# Side-chain replacements in a nanobody against an Aha1-like protein

The target was the Activator of Hsp90 ATPase homologue 1/2-like C-terminal domain-containing protein from Corynebacterium callunae.

Target sequence: MPSEFSTSTFGFIARPPADVYEAIANPEQLSRYFTTGGARGRLISGDTVTWDFADFPGAFPVQVVQATEAEKIELLWGEEGDLHTVTFEFAPIDEKTRTKLTITESLAGIWHQPA

Starting nanobody, numbered sequentially: QVQLQESGGGLVQAGGSLRLSCAASGNTFLINIMGWYRQAPGKERELVASITSSGSTKYADSVKGRFTISRDNAKNTVYLQMNSLKPEDTAVYYCAAERYRPRFTGFEWVPEETYWGQGTQVTVSS

Predicted structure:
Amino acid sequence: MPSEFSTSTFGFIARPPADVYEAIANPEQLSRYFTTGGARGRLISGDTVTWDFADFPGAFPVQVVQATEAEKIELLWGEEGDLHTVTFEFAPIDEKTRTKLTITESLAGIWHQPA
Amino acid sequence: QVQLQESGGGLVQAGGSLRLSCAASGNTFLINIMGWYRQAPGKERELVASITSSGSTKYADSVKGRFTISRDNAKNTVYLQMNSLKPEDTAVYYCAAERYRPRFTGFEWVPEETYWGQGTQVTVSS
């Protein structure tokens, strides 16, 4: 039950928030480590982008709810009635030389039910 | 939900051949691995063969060289060609399909759910 509601984790990255943000928002950078089949479209608020994975051929559409430079990215993916939210939050540390990246995932089946 | 429709089982004499088919329908988004498991009476279910959407295959040692798995991604269908059948291949054969999901906390893919067919009997008489 707890693992089906929402999960969150954080990590510290020895790069400024703008760099960490760019590694996710830039499709060329994202494709070096995640979208192994390529990615089409920079993450821009209100857009839908397309990701591809070598082991899962075919379009993986992602809605960009929010993309605020060096601060936050919020995405929706999945199918009608079974949507998942992913949030990336970029907090500056050590005079913006490092980043606390917090990633939160919500399972769509839990969104419509009381906790 | 994913539904698996199996076909091709039956009775065959030792040395014979059978071809199993399994078509997946429904929400097949993110199904990566499809394959076949078998369960003989009194034994645990064991992997026979599996194939990824990119075509990578895995076989149980007991069937290597005799069985061939293949996949038609456009039809979401997996096939098992079973040659040189032996009485010890007698079992219920189950189609399986594994859904994966992204886990963004690690930028990785993880297994989420396995779907199973109802099983088809393969009987190899000596």
């Amino acid at each position: 039950m707890p693992s089906e509601f929402s999960t969150s984790t954080f990590g510290f990255i020895a790069r400024p928030p703008a760099d960490v943000y760019e590694a996710i928002a830039n499709p060329e950078q994202l494709s070096r480590y995640f979208t192994t089949g390529g990615a089409r479209g920079r993450l821009i608020s209100g857009d839908t982008v397309t990701w591809d994975f070598a082991d899962f051929p075919g379009a993986f559409p992602v809605q960009v709810v929010q993309a605020t430079e060096a601060e936050k990215i919020e995405l929706l993916w999945g199918e009608e009635g079974d949507l998942h939210t992913v949030t990336f939050e970029f907090a500056p540390i050590d005079e913006k030389t490092r980043t606390k990246l917090t990633i939160t995932e919500s399972l769509a089946g839990i969104w419509h039910q009381p906790a | 939900q994913v539904q698996l429709q199996e076909s091709g089982g039956g009775l065959v004499q030792a040395g014979g051949s059978l071809r199993l088919s399994c078509a997946a329908s429904g929400n097949t988004f993110l199904i990566n691995i499809m394959g076949w498991y078998r369960q003989a009476p009194g034994k645990e279910r064991e992997l026979v063969a599996s194939i990824t959407s990119s075509g990578s295959t895995k076989y149980a040692d007991s069937v290597k060289g005799r069985f061939t798995i293949s996949r038609d991604n456009a039809k979401n269908t997996v096939y098992l060609q079973m040659n040189s059948l032996k009485p010890e291949d007698t079992a219920v054969y189950y189609c399986a399909a594994e859904r994966y999901r992204p886990r963004f906390t690690g930028f990785e893919w993880v297994p989420e759910e396995t779907y199973w067919g109802q099983g088809t009997q393969v009987t190899v008489s000596s």

All structures and binding effects were computed rather than measured, and they may be mistaken.

## Asn32 to Lys

The Asn32 to Lys variant showed far better predicted binding than the starting nanobody and became the current lead. The starting design could not be placed reliably on the target, whereas Lys32, in CDR1, lay against target Phe56. Lysine's long hydrocarbon stem may have suited that ring better than a short, polar asparagine.

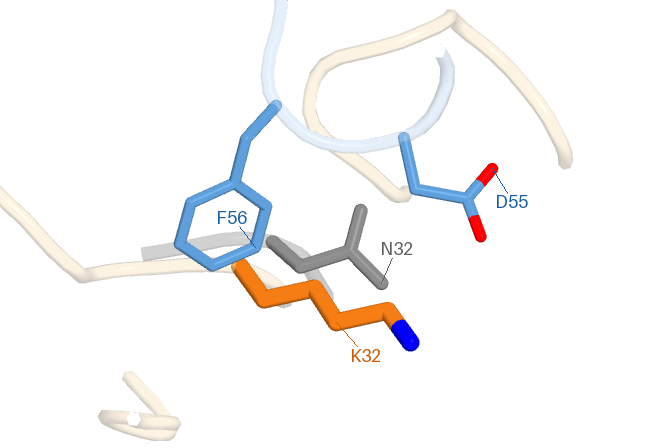
Asn32 to Lys beside target Asp55 and Phe56, with the old side chain gray, the new one orange and target residues blue. The close-ups each come from a single predicted structure, whose polar contacts are dashed; the discussion ignores those that don't recur across predictions.

## Arg99 to Ser

Owing to the replacement of Arg99 by Ser, the modelled complex weakened. In CDR3, Arg99 had formed a salt bridge with target Asp82. Serine, short and uncharged, found no lasting contact, so the lost charge pair was the likely cost.

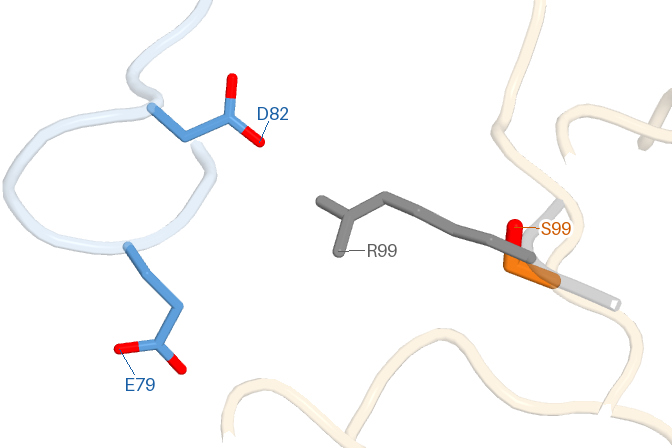
Arg99 to Ser, with target Glu79 and Asp82.

## Trp109 to Arg

For Trp109 to Arg, the predicted outcome was a large loss of affinity. This CDR3 tryptophan had rested against target Phe53, Phe56 and Phe60, and with arginine no convincing binding arrangement emerged. A charged group was probably a poor substitute for a broad ring among three phenylalanines.

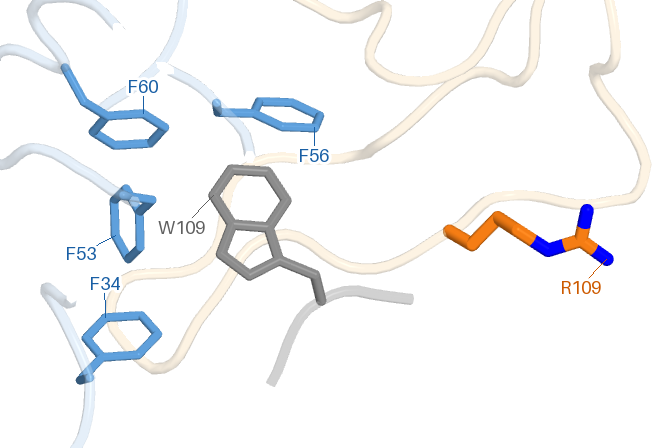
Trp109 to Arg, laid onto the earlier design's pose, with target Phe34, Phe53, Phe56 and Phe60.

## Leu30 to Met and Arg101 to Leu

With Leu30 to Met and Arg101 to Leu, the nanobody was predicted to bind more weakly than the current lead. Position 30, in CDR1, moved from target Trp77 to target Phe56 and Phe60. Position 101, in CDR3, traded a hydrogen bond to target His84 for packing against target Trp77. Either replacement could have caused the decline.

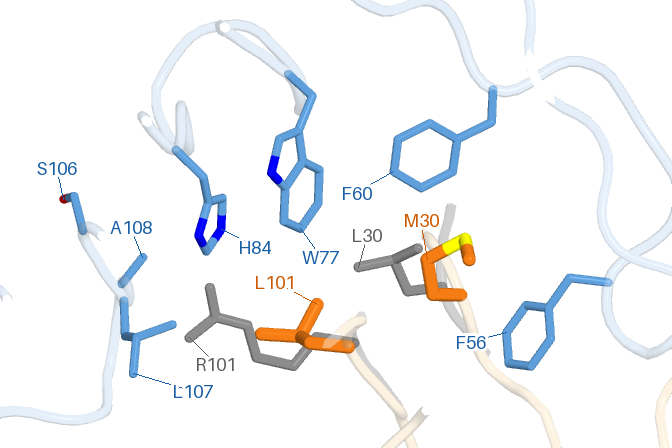
Leu30 to Met and Arg101 to Leu, with target residues including Phe56, Phe60, Trp77 and His84.

## Phe107 to Tyr

Phe107 to Tyr was a heavy loser in predicted binding. In CDR3, Phe107 had nestled among target Ile24, Tyr33, Phe34 and Phe88, but the tyrosine variant had no dependable placement. Tyrosine adds only a hydroxyl, which suggested that this hydrophobic pocket lacked either room or a hydrogen-bond partner for it.

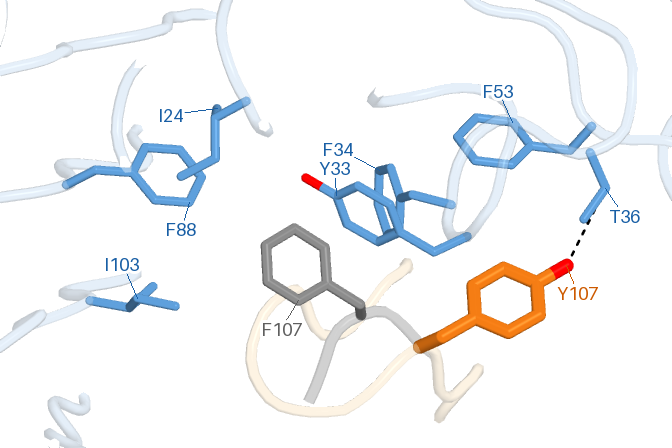
Phe107 to Tyr, with target residues including Ile24, Tyr33, Phe34 and Phe88.

## Phe29 to Leu and Phe104 to Leu

The variant combining Phe29 to Leu and Phe104 to Leu showed poorer predicted binding. In CDR1, position 29 kept target Phe60 but exchanged target Glu79 for Gly58. In CDR3, Leu104 kept its packing against target Phe34, Trp51 and Val86 and its backbone hydrogen bond to target Glu105, but no longer packed against target Trp77, Phe88 or Glu105. The binder's Arg99, Pro102 and Thr105 also lost contacts, and neither replacement could be singled out.

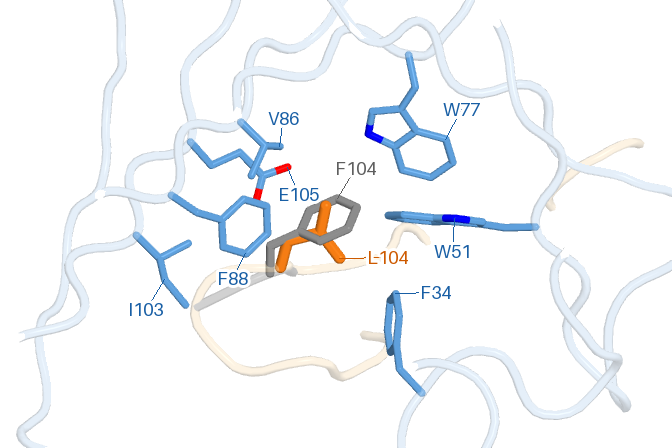
Phe104 to Leu, with target residues including Phe34, Trp51, Trp77, Val86 and Phe88.

## Glu108 to Phe

On changing Glu108 to Phe, the modelled complex weakened greatly. The CDR3 glutamate had only grazed target Phe34, yet the variant could not be positioned with confidence. The contacts did not explain so large an effect.

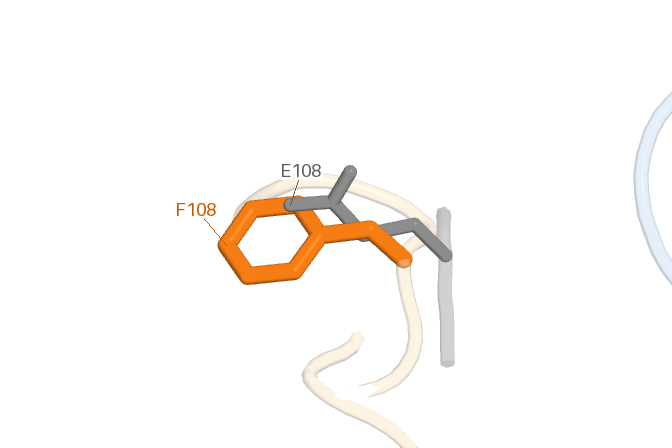
Glu108 to Phe, with no target residue near enough to be drawn.

## Phe29 to Ser and Ser53 to Gly

For Phe29 to Ser with Ser53 to Gly, the prediction was a gain of affinity, and both entered the current lead. Position 29 gave up packing against target Phe60 and Glu79 for a hydrogen bond to that glutamate. In CDR2, Ser53 had merely brushed target Asp55, Phe56 and Pro57, whereas Gly53 formed a backbone-to-backbone hydrogen bond with that aspartate.

The binder's Thr52 also gained a hydrogen bond to target Asp55, and its Leu30 reached target Glu79, although its Pro102 left target Phe60. Glycine may have let the loops approach more closely, but this variant could not apportion the credit.

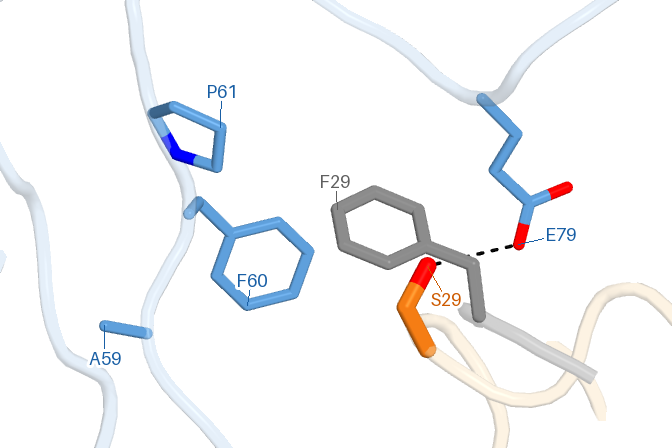
Phe29 to Ser, with target Ala59, Phe60, Pro61 and Glu79.

## Pro102 to Glu

With Pro102 to Glu, the nanobody was expected to bind more weakly than the current lead. This CDR3 position kept target Trp77 and added target Phe34, while the binder's Trp109 also reached that tryptophan. Placing a charge among aromatic rings, or losing proline's rigidity, may have outweighed the added contacts.

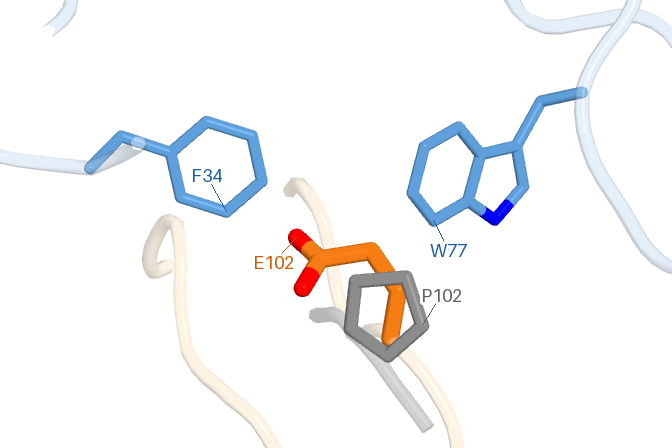
Pro102 to Glu, with target Phe34 and Trp77.

## Thr105 to Ile and Phe107 to Leu

Thr105 to Ile with Phe107 to Leu lost by a wide margin in predicted binding. In CDR3, Thr105 had touched target Thr9, and isoleucine added target Thr7, Ser8, Ile103 and Glu105. Leu107, however, held only target Tyr33 and Phe34, losing Ile24 and Phe88, and the binder's Trp109 left target Phe60. An underfilled pocket was a plausible cause, though the two effects were not separated.

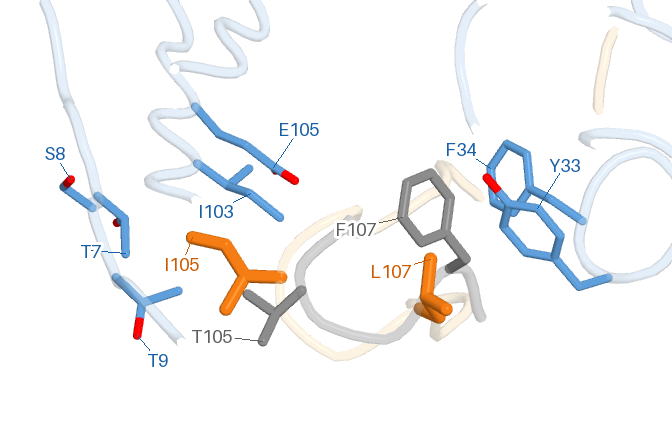
Thr105 to Ile and Phe107 to Leu, with target residues including Thr9, Tyr33, Phe34 and Glu105.

## Thr28 to Met and Leu30 to Phe

The variant carrying Thr28 to Met and Leu30 to Phe showed essentially unchanged predicted binding and was not adopted. Position 28, in CDR1, stayed at the fringe near target Pro57. Phe30 kept leucine's contacts with target Phe60 and Glu79 and added Gly78, while the binder's Ser29 lost its hydrogen bond. Gains and losses may have cancelled.

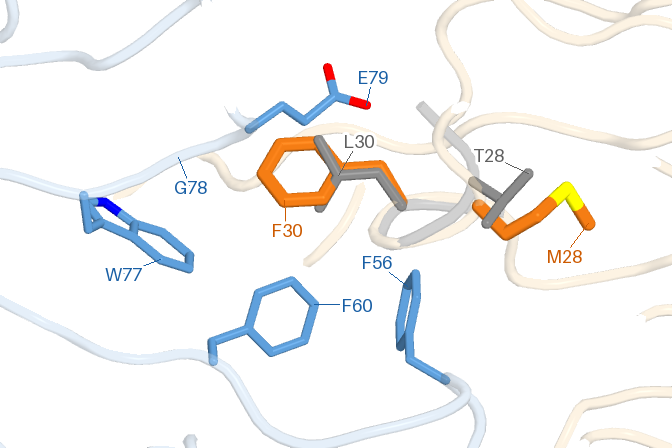
Leu30 to Phe and Thr28 to Met, with target Phe56, Phe60, Trp77, Gly78 and Glu79.

## Phe107 to Val

Owing to Phe107 to Val, the computed complex became much weaker. Valine made no persistent contact where the ring had met target Ile24, Tyr33, Phe34 and Phe88, probably because it was too short. The nanobody shifted, and new contacts, including a salt bridge from its Lys32 to target Asp55, did not compensate.

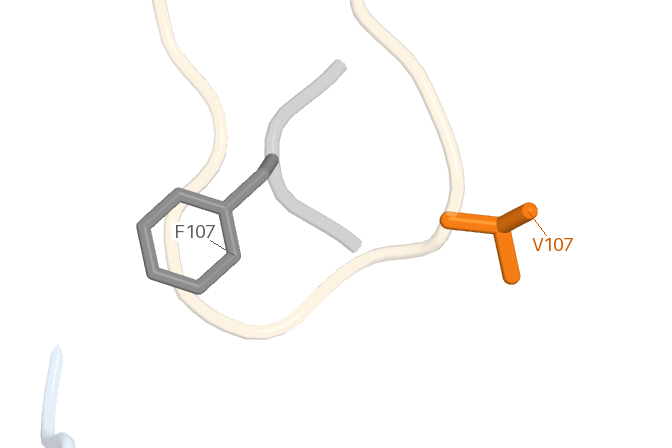
Phe107 to Val, with the old binder laid onto the new pose and no target residue near enough to be drawn.

## Ile31 to Arg

The predicted result of Ile31 to Arg was a large loss of affinity. In CDR1, isoleucine had only skimmed target Phe56 and Pro57. Arginine lay against target Phe56, Gly58 and Phe60 and hydrogen-bonded to the target backbone at Gly58 and Ala59. However, the binder's Ser29 lost its bond to target Glu79, and its Leu30 left target Phe60 and Glu79. Arginine seemed to gain its contacts at its neighbours' expense.

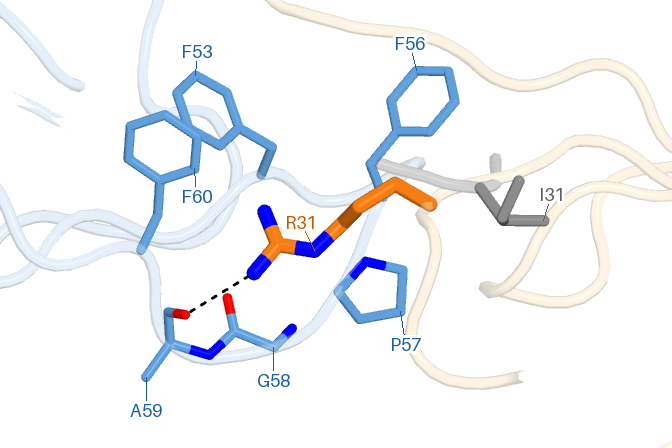
Ile31 to Arg, with target residues including Phe56, Gly58, Ala59 and Phe60.

## Asn27 to Gly

With Asn27 to Gly, the nanobody was predicted to bind about as strongly as the current lead, which was retained. This CDR1 asparagine had leaned on target Glu79, which glycine scarcely reached, so that packing apparently mattered little.

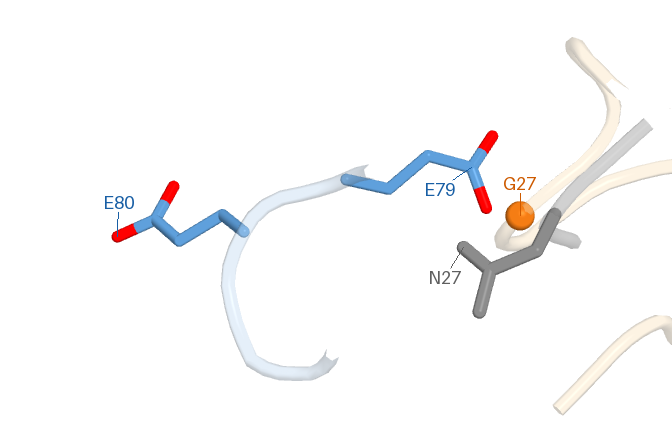
Asn27 to Gly, with target Glu79 and Glu80.

## Asn27 to Ser

Asn27 to Ser was roughly neutral for predicted binding and was not kept. Serine likewise made only a glancing contact with target Glu79, while the binder's Trp109 gained target Trp77. Position 27 thus appeared tolerant of small residues.

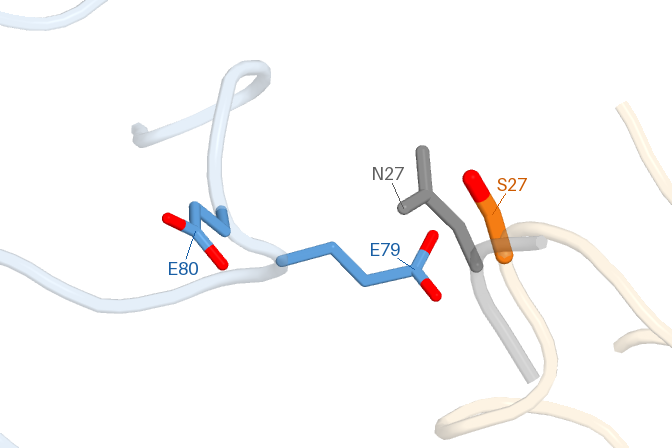
Asn27 to Ser, with target Glu79 and Glu80.

## Leu30 to Arg

The Leu30 to Arg variant showed better predicted binding and became the current lead. Leucine had rested against target Phe60 and Glu79. Arginine kept the phenylalanine, added target Trp77 and formed a salt bridge with the glutamate, although the binder's Arg99 lost its own bridge to that residue. Arginine probably suited this mixed surface by offering both a long stem for the rings and a charge for the acid.

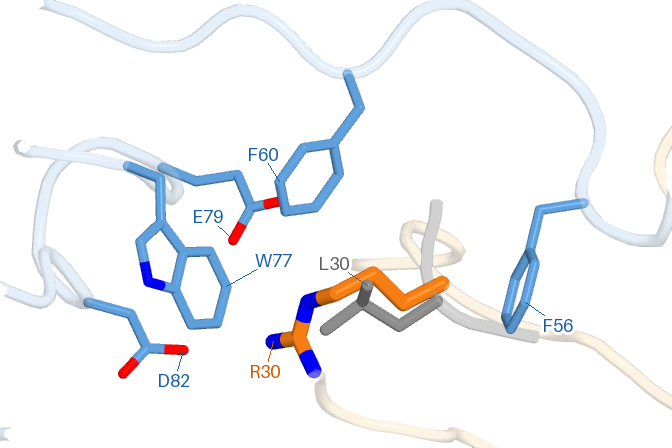
Leu30 to Arg, with target Phe56, Phe60, Trp77, Glu79 and Asp82.

## Phe104 to Leu

With Phe104 to Leu made alone, the modelled complex weakened. Leucine preserved the backbone hydrogen bond to target Glu105 and most of the packing, but again failed to reach target Phe88. Other contacts rearranged, with the binder's Ser29 losing its hydrogen bond and its Arg30 leaving target Trp77. The larger ring probably filled this aromatic pocket better.

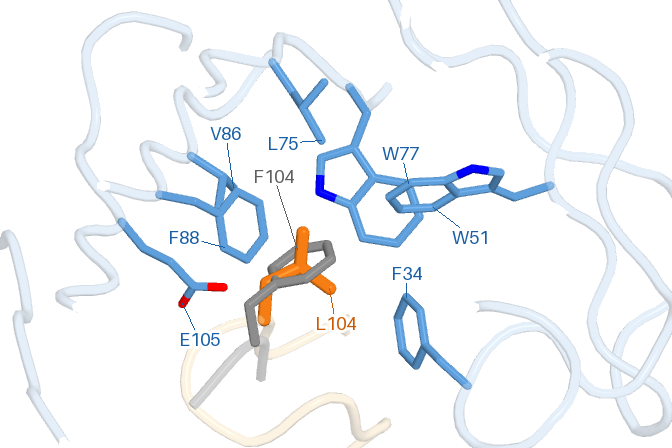
Phe104 to Leu, with target residues including Phe34, Trp51, Trp77, Phe88 and Glu105.

## Gly53 to Ser

For Gly53 to Ser, the computed outcome was a large loss of affinity. Serine still hydrogen-bonded to the backbone of target Asp55, but the bond between the two backbones was gone. The binder's framework Asn73 left target Pro57, and its Glu112 came near the like-charged target Asp82. This reversal isolated position 53 and suggested that glycine had contributed to the earlier paired gain.

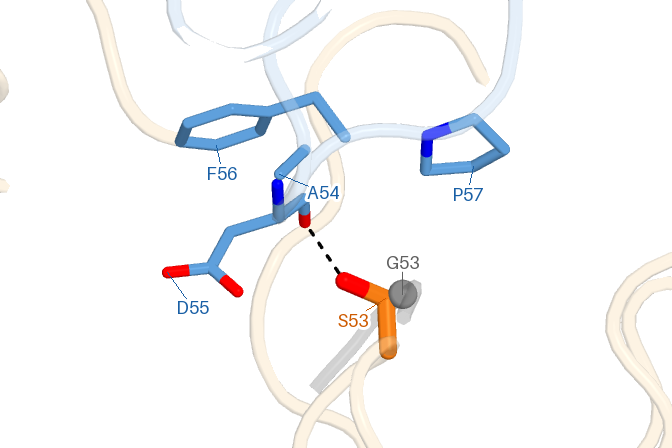
Gly53 to Ser, with target Ala54, Asp55, Phe56 and Pro57.

## The resulting design and what the predictions favored

The best design combined Phe29 to Ser, Leu30 to Arg, Asn32 to Lys and Ser53 to Gly. It was predicted to bind far better than the starting nanobody, with a confidently modelled interface.

Final sequence: QVQLQESGGGLVQAGGSLRLSCAASGNTSRIKIMGWYRQAPGKERELVASITGSGSTKYADSVKGRFTISRDNAKNTVYLQMNSLKPEDTAVYYCAAERYRPRFTGFEWVPEETYWGQGTQVTVSS

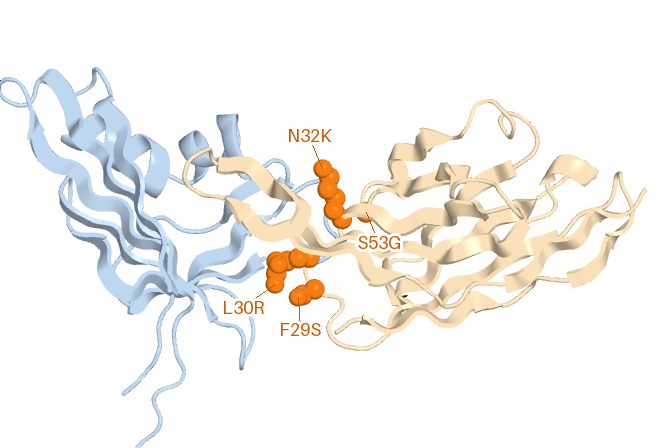
The whole final complex, with the target pale blue, the binder pale orange and side chains that differ from the start as orange spheres.

The predictions favored an aromatic CDR3 core: Phe104 among target Phe34, Trp51, Trp77, Val86 and Phe88, Phe107 among target Ile24, Tyr33, Phe34 and Phe88, and Trp109 against target Phe53, Phe56 and Phe60.

Around that core, they favored long, positive side chains, with Lys32 against target Asp55 and Phe56, Arg30 paired with target Glu79, and Arg99 retained. Glycine was preferred at binder position 53, where the backbone met target Asp55, flanked by hydrogen bonds from the binder's Thr52 and Ser54. Ser29 bonded to target Glu79 but was never tested alone.

They disfavored shrinking the binder's Phe104 or Phe107, adding a hydroxyl at 107, putting glutamate at 102 or arginine at 109, and placing arginine at 31 or phenylalanine at 108. Extra contacts alone were a poor guide, since several variants gained them and still lost predicted affinity.